# Designing a minibinder against a peptidase M15A domain protein

The target, a peptidase M15A C-terminal domain-containing protein: MNYTLMRFFEYLLYSNVHFSVTSARRTPEQNKAAGGVPNSQHLVGEAVDIKPYGSTSFSKLLEAIHFFSDNVSPFDQLIIYPTFIHVSFCSRNRRQVIDKRK

The starting 94-residue minibinder: RTIRRRDLTLRVRRNSRGNPSYDLRYRRPGVDLRTRIDVPPDPDRPDRPLAPIRFRSRRPTAATRRIPVLFFRDGGDLAVAVPDGDADYLLRLQ

Predicted structure:
Amino acid sequence: MNYTLMRFFEYLLYSNVHFSVTSARRTPEQNKAAGGVPNSQHLVGEAVDIKPYGSTSFSKLLEAIHFFSDNVSPFDQLIIYPTFIHVSFCSRNRRQVIDKRK
Amino acid sequence: RTIRRRDLTLRVRRNSRGNPSYDLRYRRPGVDLRTRIDVPPDPDRPDRPLAPIRFRSRRPTAATRRIPVLFFRDGGDLAVAVPDGDADYLLRLQ
């Protein structure tokens, strides 16, 4: 778990953003089973898959991610799926957004 | 089994149903907080609600303090993160 991911979790938890982690670091076997690419950032502990629950809407979680990226530490990659979000942090700081909803 | 990092201790035991039970203790000078968390044994349910866990003081009149705790699966391990700014903890239960 890298330092920036811990700061990201800290930000969400103290901001009352309700989320759960559905995937974090993966083994090669876990990555293949999840359909991940061979160079997935999950393999190196740079990425997490998260989803909102309870009173936190999907858009509220997205807003929190963008706020953290703009004001604290940039994400490297953000992939928005219909029911969950992949976000990664590393020194590359691409701020890449891929929207796969539909 | 017991895992300790500086201010945070996590003790793992089995409850009467054979499921894991986690006893978290956070200790600093003037602060002694503890809580027990019964986590389902299903490793595919790491996304249960992670409301801030309220620790009970060992003093009769002490106020409850909220400390953020996050449970998740990390490379096959059940992980407990305590991202508390000044003192990060990441405990892996294996």

The site on the target included a helical face (M6, R7, F9, E10, L13, Y14), a strand (F19 to T22) and a stretch running from the A24 and R25 loop to Q30. All structures and effects on binding were computed, and none has been tested experimentally. Each design was made from, and compared with, the best binder so far, called the working design.

## Around the target's helix and strand

The first design changed A to V at binder position 51, in a loop, and F to Y at position 72, in strand 5. The starting binder had no reliable placement on the target, so its contacts were unknown. Predicted binding was reduced. The variant could not be placed either, leaving the cause unclear.

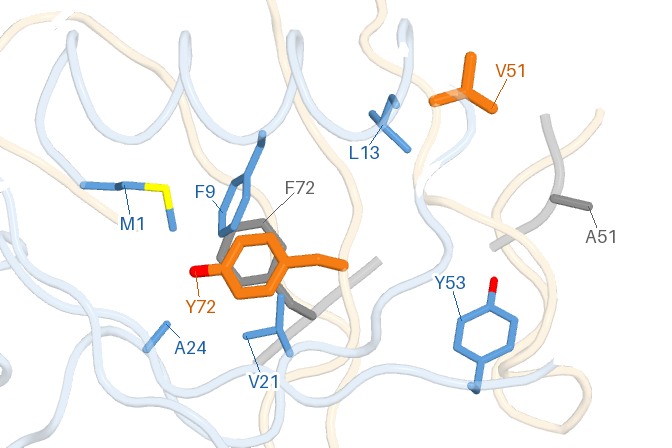
A to V at 51 and F to Y at 72 near target F9, V21 and Y53, with old side chains gray, new ones orange and target residues blue. Here and below, any dashes link polar atoms that lie close in one sampled model; the text counts only contacts that most of the models share.

Next came L to F at position 70 (strand 5) and D to E at position 88 (strand 7), again without known contacts. The pair was expected to hurt. No dependable complex emerged to explain why, and the starting sequence stayed.

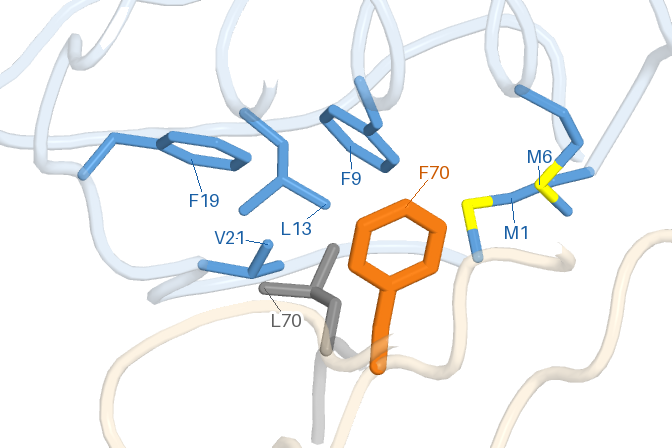
L to F at 70, with target F9, L13, F19 and V21.

A single mutation, A to F at position 81, replaced a small strand 6 residue whose contacts were likewise unknown. Predicted affinity rose, and this became the working design. The binder now took a defined position, with F81 against target M6, F9, E10 and L13. The ring probably covered a largely nonpolar patch of helix that a methyl group could not fill.

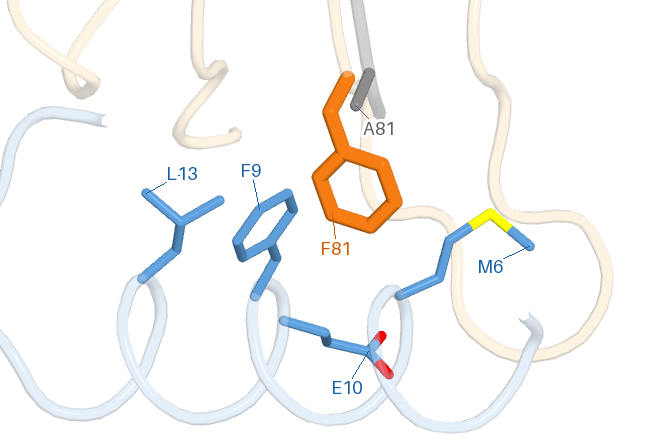
A to F at 81, with target M6, F9, E10 and L13.

R to I at position 73 altered a strand 5 residue that only grazed target A24. It was predicted to weaken binding and was dropped. The binder's placement became uncertain, which so marginal a contact did not explain.

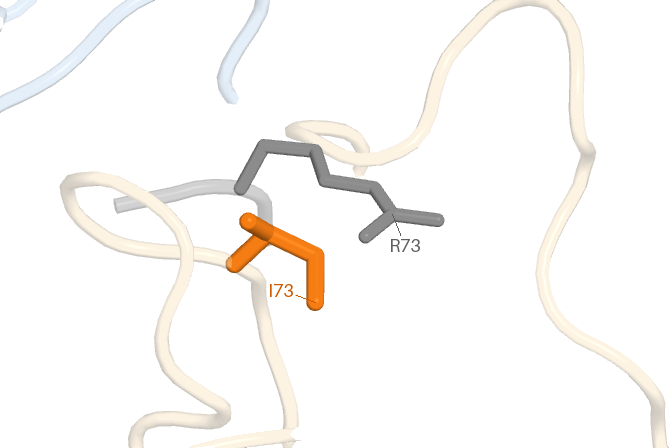
R to I at 73, overlaid on the earlier pose, with no target residue near enough to draw.

Another design combined T to G at position 9, a strand 2 residue without lasting target contact, and F to A at position 81, which lay on the target helix. Predicted binding was reduced. The defined complex disappeared, consistent with losing the ring that had established it, although glycine may also have loosened the strand.

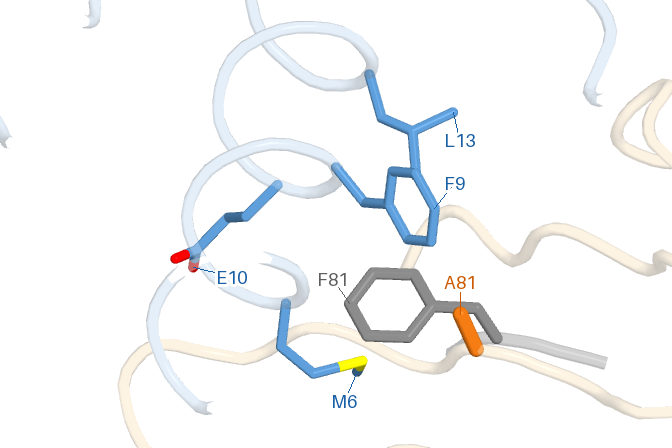
F to A at 81, with target M6, F9, E10 and L13.

P to A at position 68 came with F to A at position 72. The loop proline had rested on target L13 and Y14, and the phenylalanine on target M1, F9, V21 and A24. Predicted affinity fell sharply. No reliable pose remained, plausibly because both mutations removed nonpolar surface from the interface.

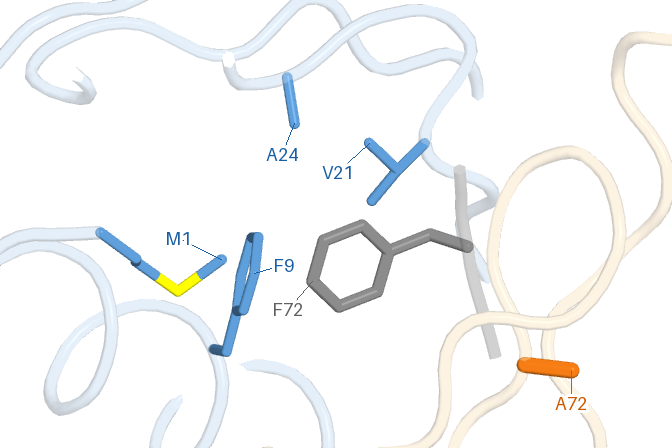
F to A at 72, overlaid on the earlier pose, with target M1, F9, V21 and A24.

The same two residues, with the same contacts, were then changed from P to W at position 68 and F to M at position 72. This was predicted to diminish binding greatly, and the binder again lacked a clear placement. Flexible methionine may have been a poor substitute for a flat ring, or tryptophan too bulky for the loop.

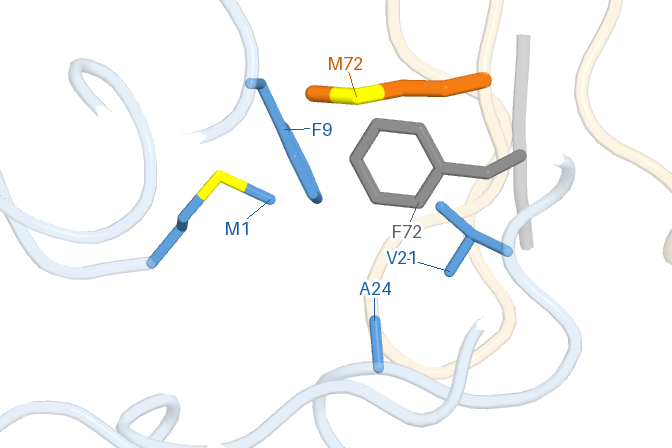
F to M at 72, overlaid on the earlier pose, with target M1, F9, V21 and A24.

## Binder loops and the charged rim

G to L at position 75 and G to W at position 76 altered one loop. The binder's G75 backbone had hydrogen-bonded to target Q30 and the backbone of target R25, while its neighbor brushed Q30. The pair was expected to hurt badly. The pose became unreliable, perhaps because the loop needed glycine's small size or unusual backbone angles.

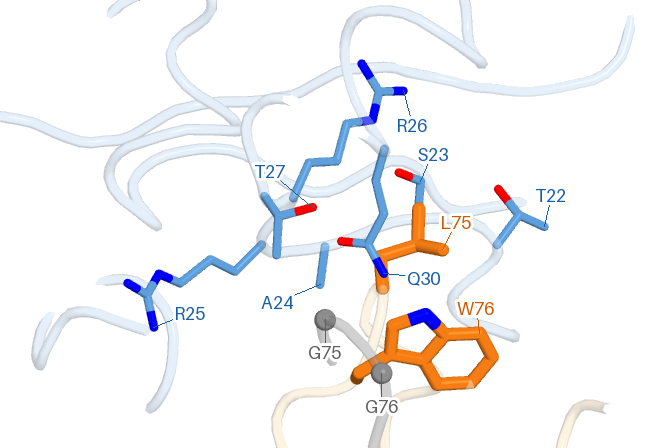
G to L at 75 and G to W at 76, with target A24, R25, T27 and Q30.

P to N at position 49 was paired with P to R at position 68. The first loop proline had no consistent partner, and the second lay against target L13 and Y14. Predicted binding was improved, and both mutations were kept. Binder N49 hydrogen-bonded to the backbone of target V21, and binder R68 still rested on target L13, presumably through its hydrocarbon stem. Binder D88 also gained a salt bridge to target R7. The new polar contacts may explain the gain, but neither mutation was tested alone.

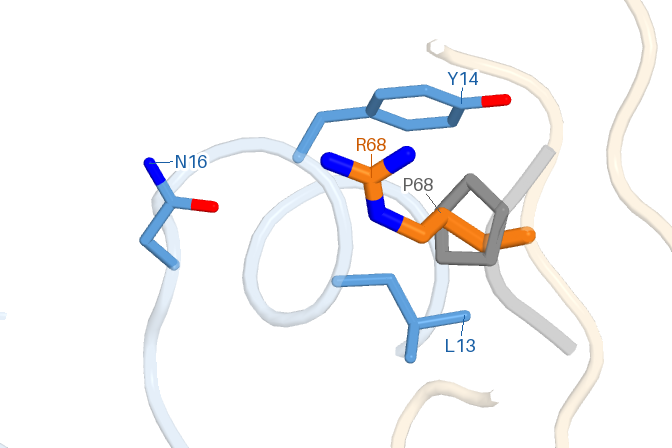
P to R at 68, with target L13, Y14 and N16.

V to A at position 69 accompanied D to R at position 88. The loop valine had made no regular contact, and the aspartate had paired with target R7 while sitting near the like-charged target E10. Predicted affinity rose substantially, and both entered the working design. Binder R88 now formed a salt bridge with E10, though close to R7, and binder A69 grazed target L13. Elsewhere, binder A51 gained packing and a backbone hydrogen bond with target F19, and binder P52 met target H18. E10 may have been the better charge partner, or the smaller residue at 69 may have let the binder settle.

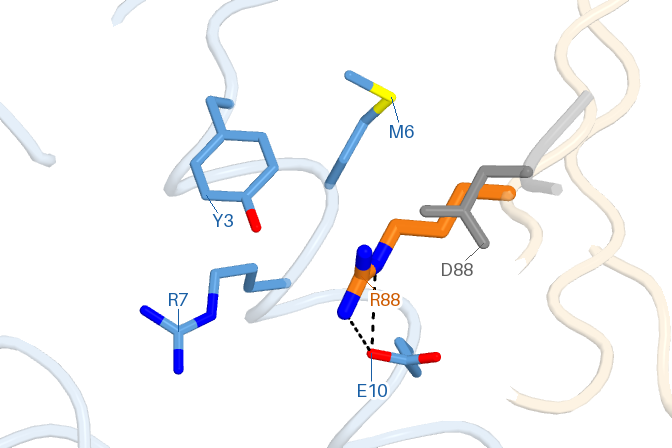
D to R at 88, with target Y3, M6, R7 and E10.

R to N at position 73 and R to H at position 88 replaced one arginine that skimmed target A24 and Q30 and another that paired with target E10. Predicted binding was greatly reduced. Binder N73 kept the faint contacts, while binder H88 lay on target M6 and hydrogen-bonded to E10. Backbone bonds to target F19 and S20 were lost. Mostly uncharged histidine probably could not replace the salt bridge.

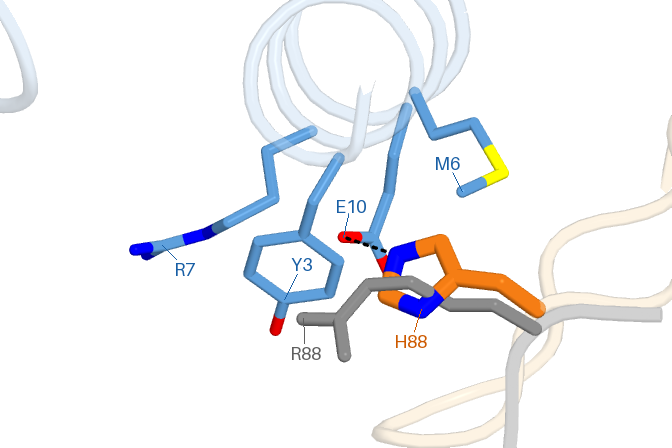
R to H at 88, with target Y3, M6, R7 and E10.

## The nonpolar center and the target's R25 loop

L to F at position 50 came with G to H at position 75. The loop leucine had touched target Y53, and the glycine had bonded to target R25 and Q30. The design was predicted to weaken binding markedly. The binder shifted, putting F50 against target F9 and F19 and H75 against R25, with a hydrogen bond to its backbone. Added helix contacts apparently failed to repay the lost bonds to target F19, S20 and Q30.

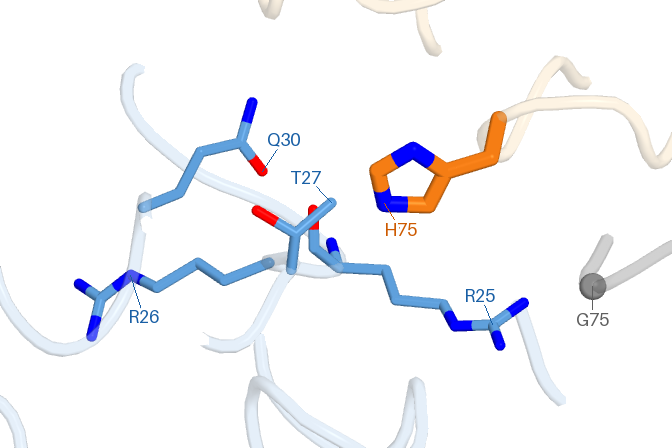
G to H at 75, with the old binder overlaid on the new pose beside target R25, T27 and Q30.

P to S at position 46 was combined with L to V at position 70. The loop proline's backbone had bonded to target S20, and the leucine had nestled among target F9, L13, F19 and V21. Predicted affinity fell steeply. Serine held no stable contact, valine reached only L13 and F19, and binder A51 lost its hold on F19. Despite new contacts elsewhere, a shorter side chain or a looser loop probably spoiled the fit.

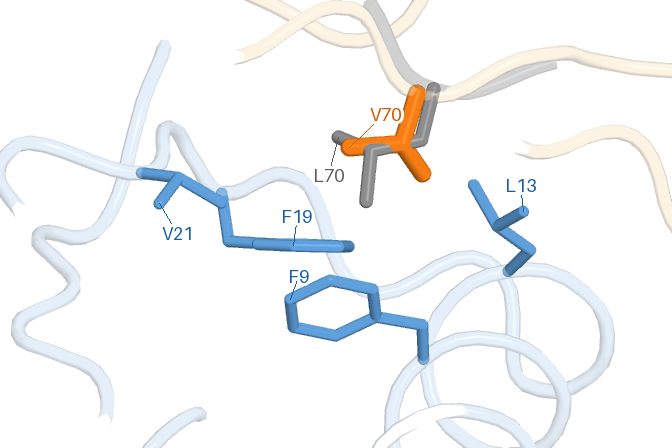
L to V at 70, with target F9, L13, F19 and V21.

D to V at position 74 was tried with F to A at position 81. The strand 5 aspartate had held target R25 through hydrogen bonds and a salt bridge, and the ring had covered the target helix. These mutations were expected to hurt severely. The binder adopted a different pose, with V74 just reaching target V21 and A81 just reaching target M6, suggesting that two anchors had gone at once.

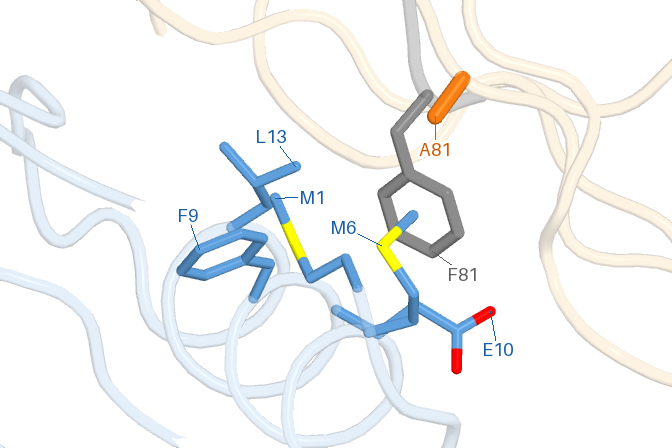
F to A at 81, with target M1, M6, F9, E10 and L13.

R to V at position 68 and G to L at position 75 replaced the arginine on target L13 and the glycine bonded to target R25 and Q30. Predicted binding was much reduced, and no trustworthy pose remained. The other replacements at 75 pointed toward glycine's loss as a cause, though each came with a second mutation.

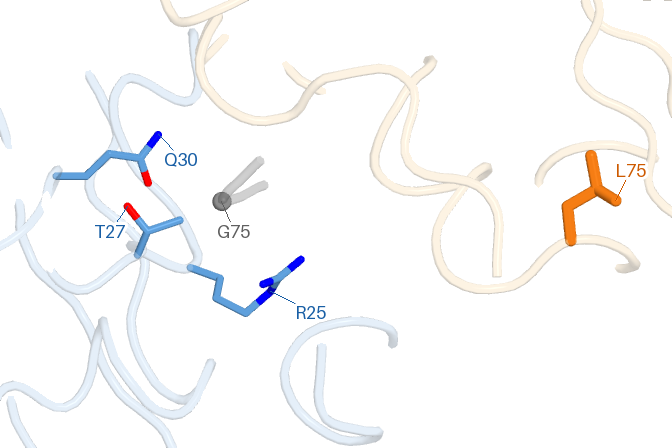
G to L at 75, overlaid on the earlier pose, with target R25, T27 and Q30.

In strand 6, D to A at position 77 accompanied P to W at position 83. The aspartate had formed a salt bridge with target R25, and the proline had lain against target E10, L13 and Y14, its backbone bonding to Y14. The pair was predicted to diminish binding strongly. Tryptophan kept those contacts and added target F9, but the salt bridge vanished, as did backbone bonds to target F19 and S20. Either the lost charge or the added bulk could have been responsible.

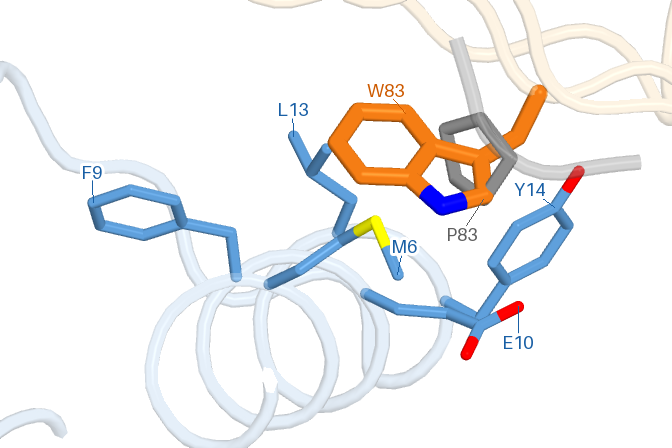
P to W at 83, with target F9, E10, L13 and Y14.

## The whole interface

The best design overall: RTIRRRDLTLRVRRNSRGNPSYDLRYRRPGVDLRTRIDVPPDPDRPDRNLAPIRFRSRRPTAATRRIRALFFRDGGDLAVFVPDGDARYLLRLQ

It carried A to F at position 81, P to N at 49, P to R at 68, V to A at 69 and D to R at 88. Predicted binding was greatly improved over the start, with a confidently modeled interface.

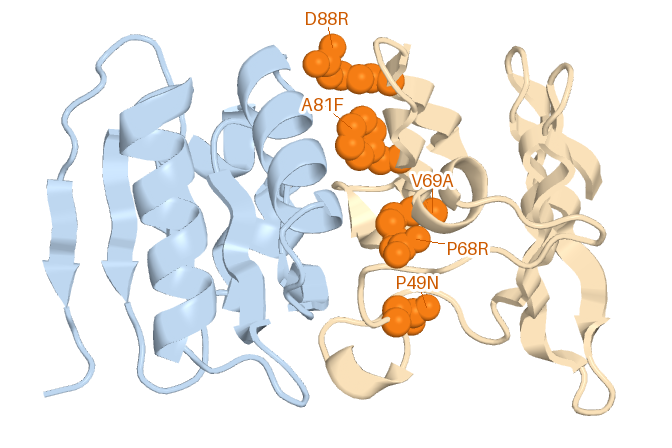
The final complex, with the target pale blue, the binder pale orange and side chains that differ from the start as orange spheres.

The predictions favored a nonpolar center on the binder: an aromatic ring at 81 against the target helix, the only gain traced to a single mutation, supported by L70, F72 and a compact P83. Around it, they favored a positive residue at 88 facing target E10, acidic residues at 74 and 77 facing target R25, and glycine at 75. They also favored a binder loop, positions 46 to 52, with its backbone bonded to the target strand.

The changes to avoid, inferred mostly from paired mutations, were shrinking the central side chains, removing those charges, replacing binder R73 and crowding the glycine loop. Larger aromatics at 50 or 83 added contacts, but in designs that lost bonds to the target strand and had much lower predicted affinity.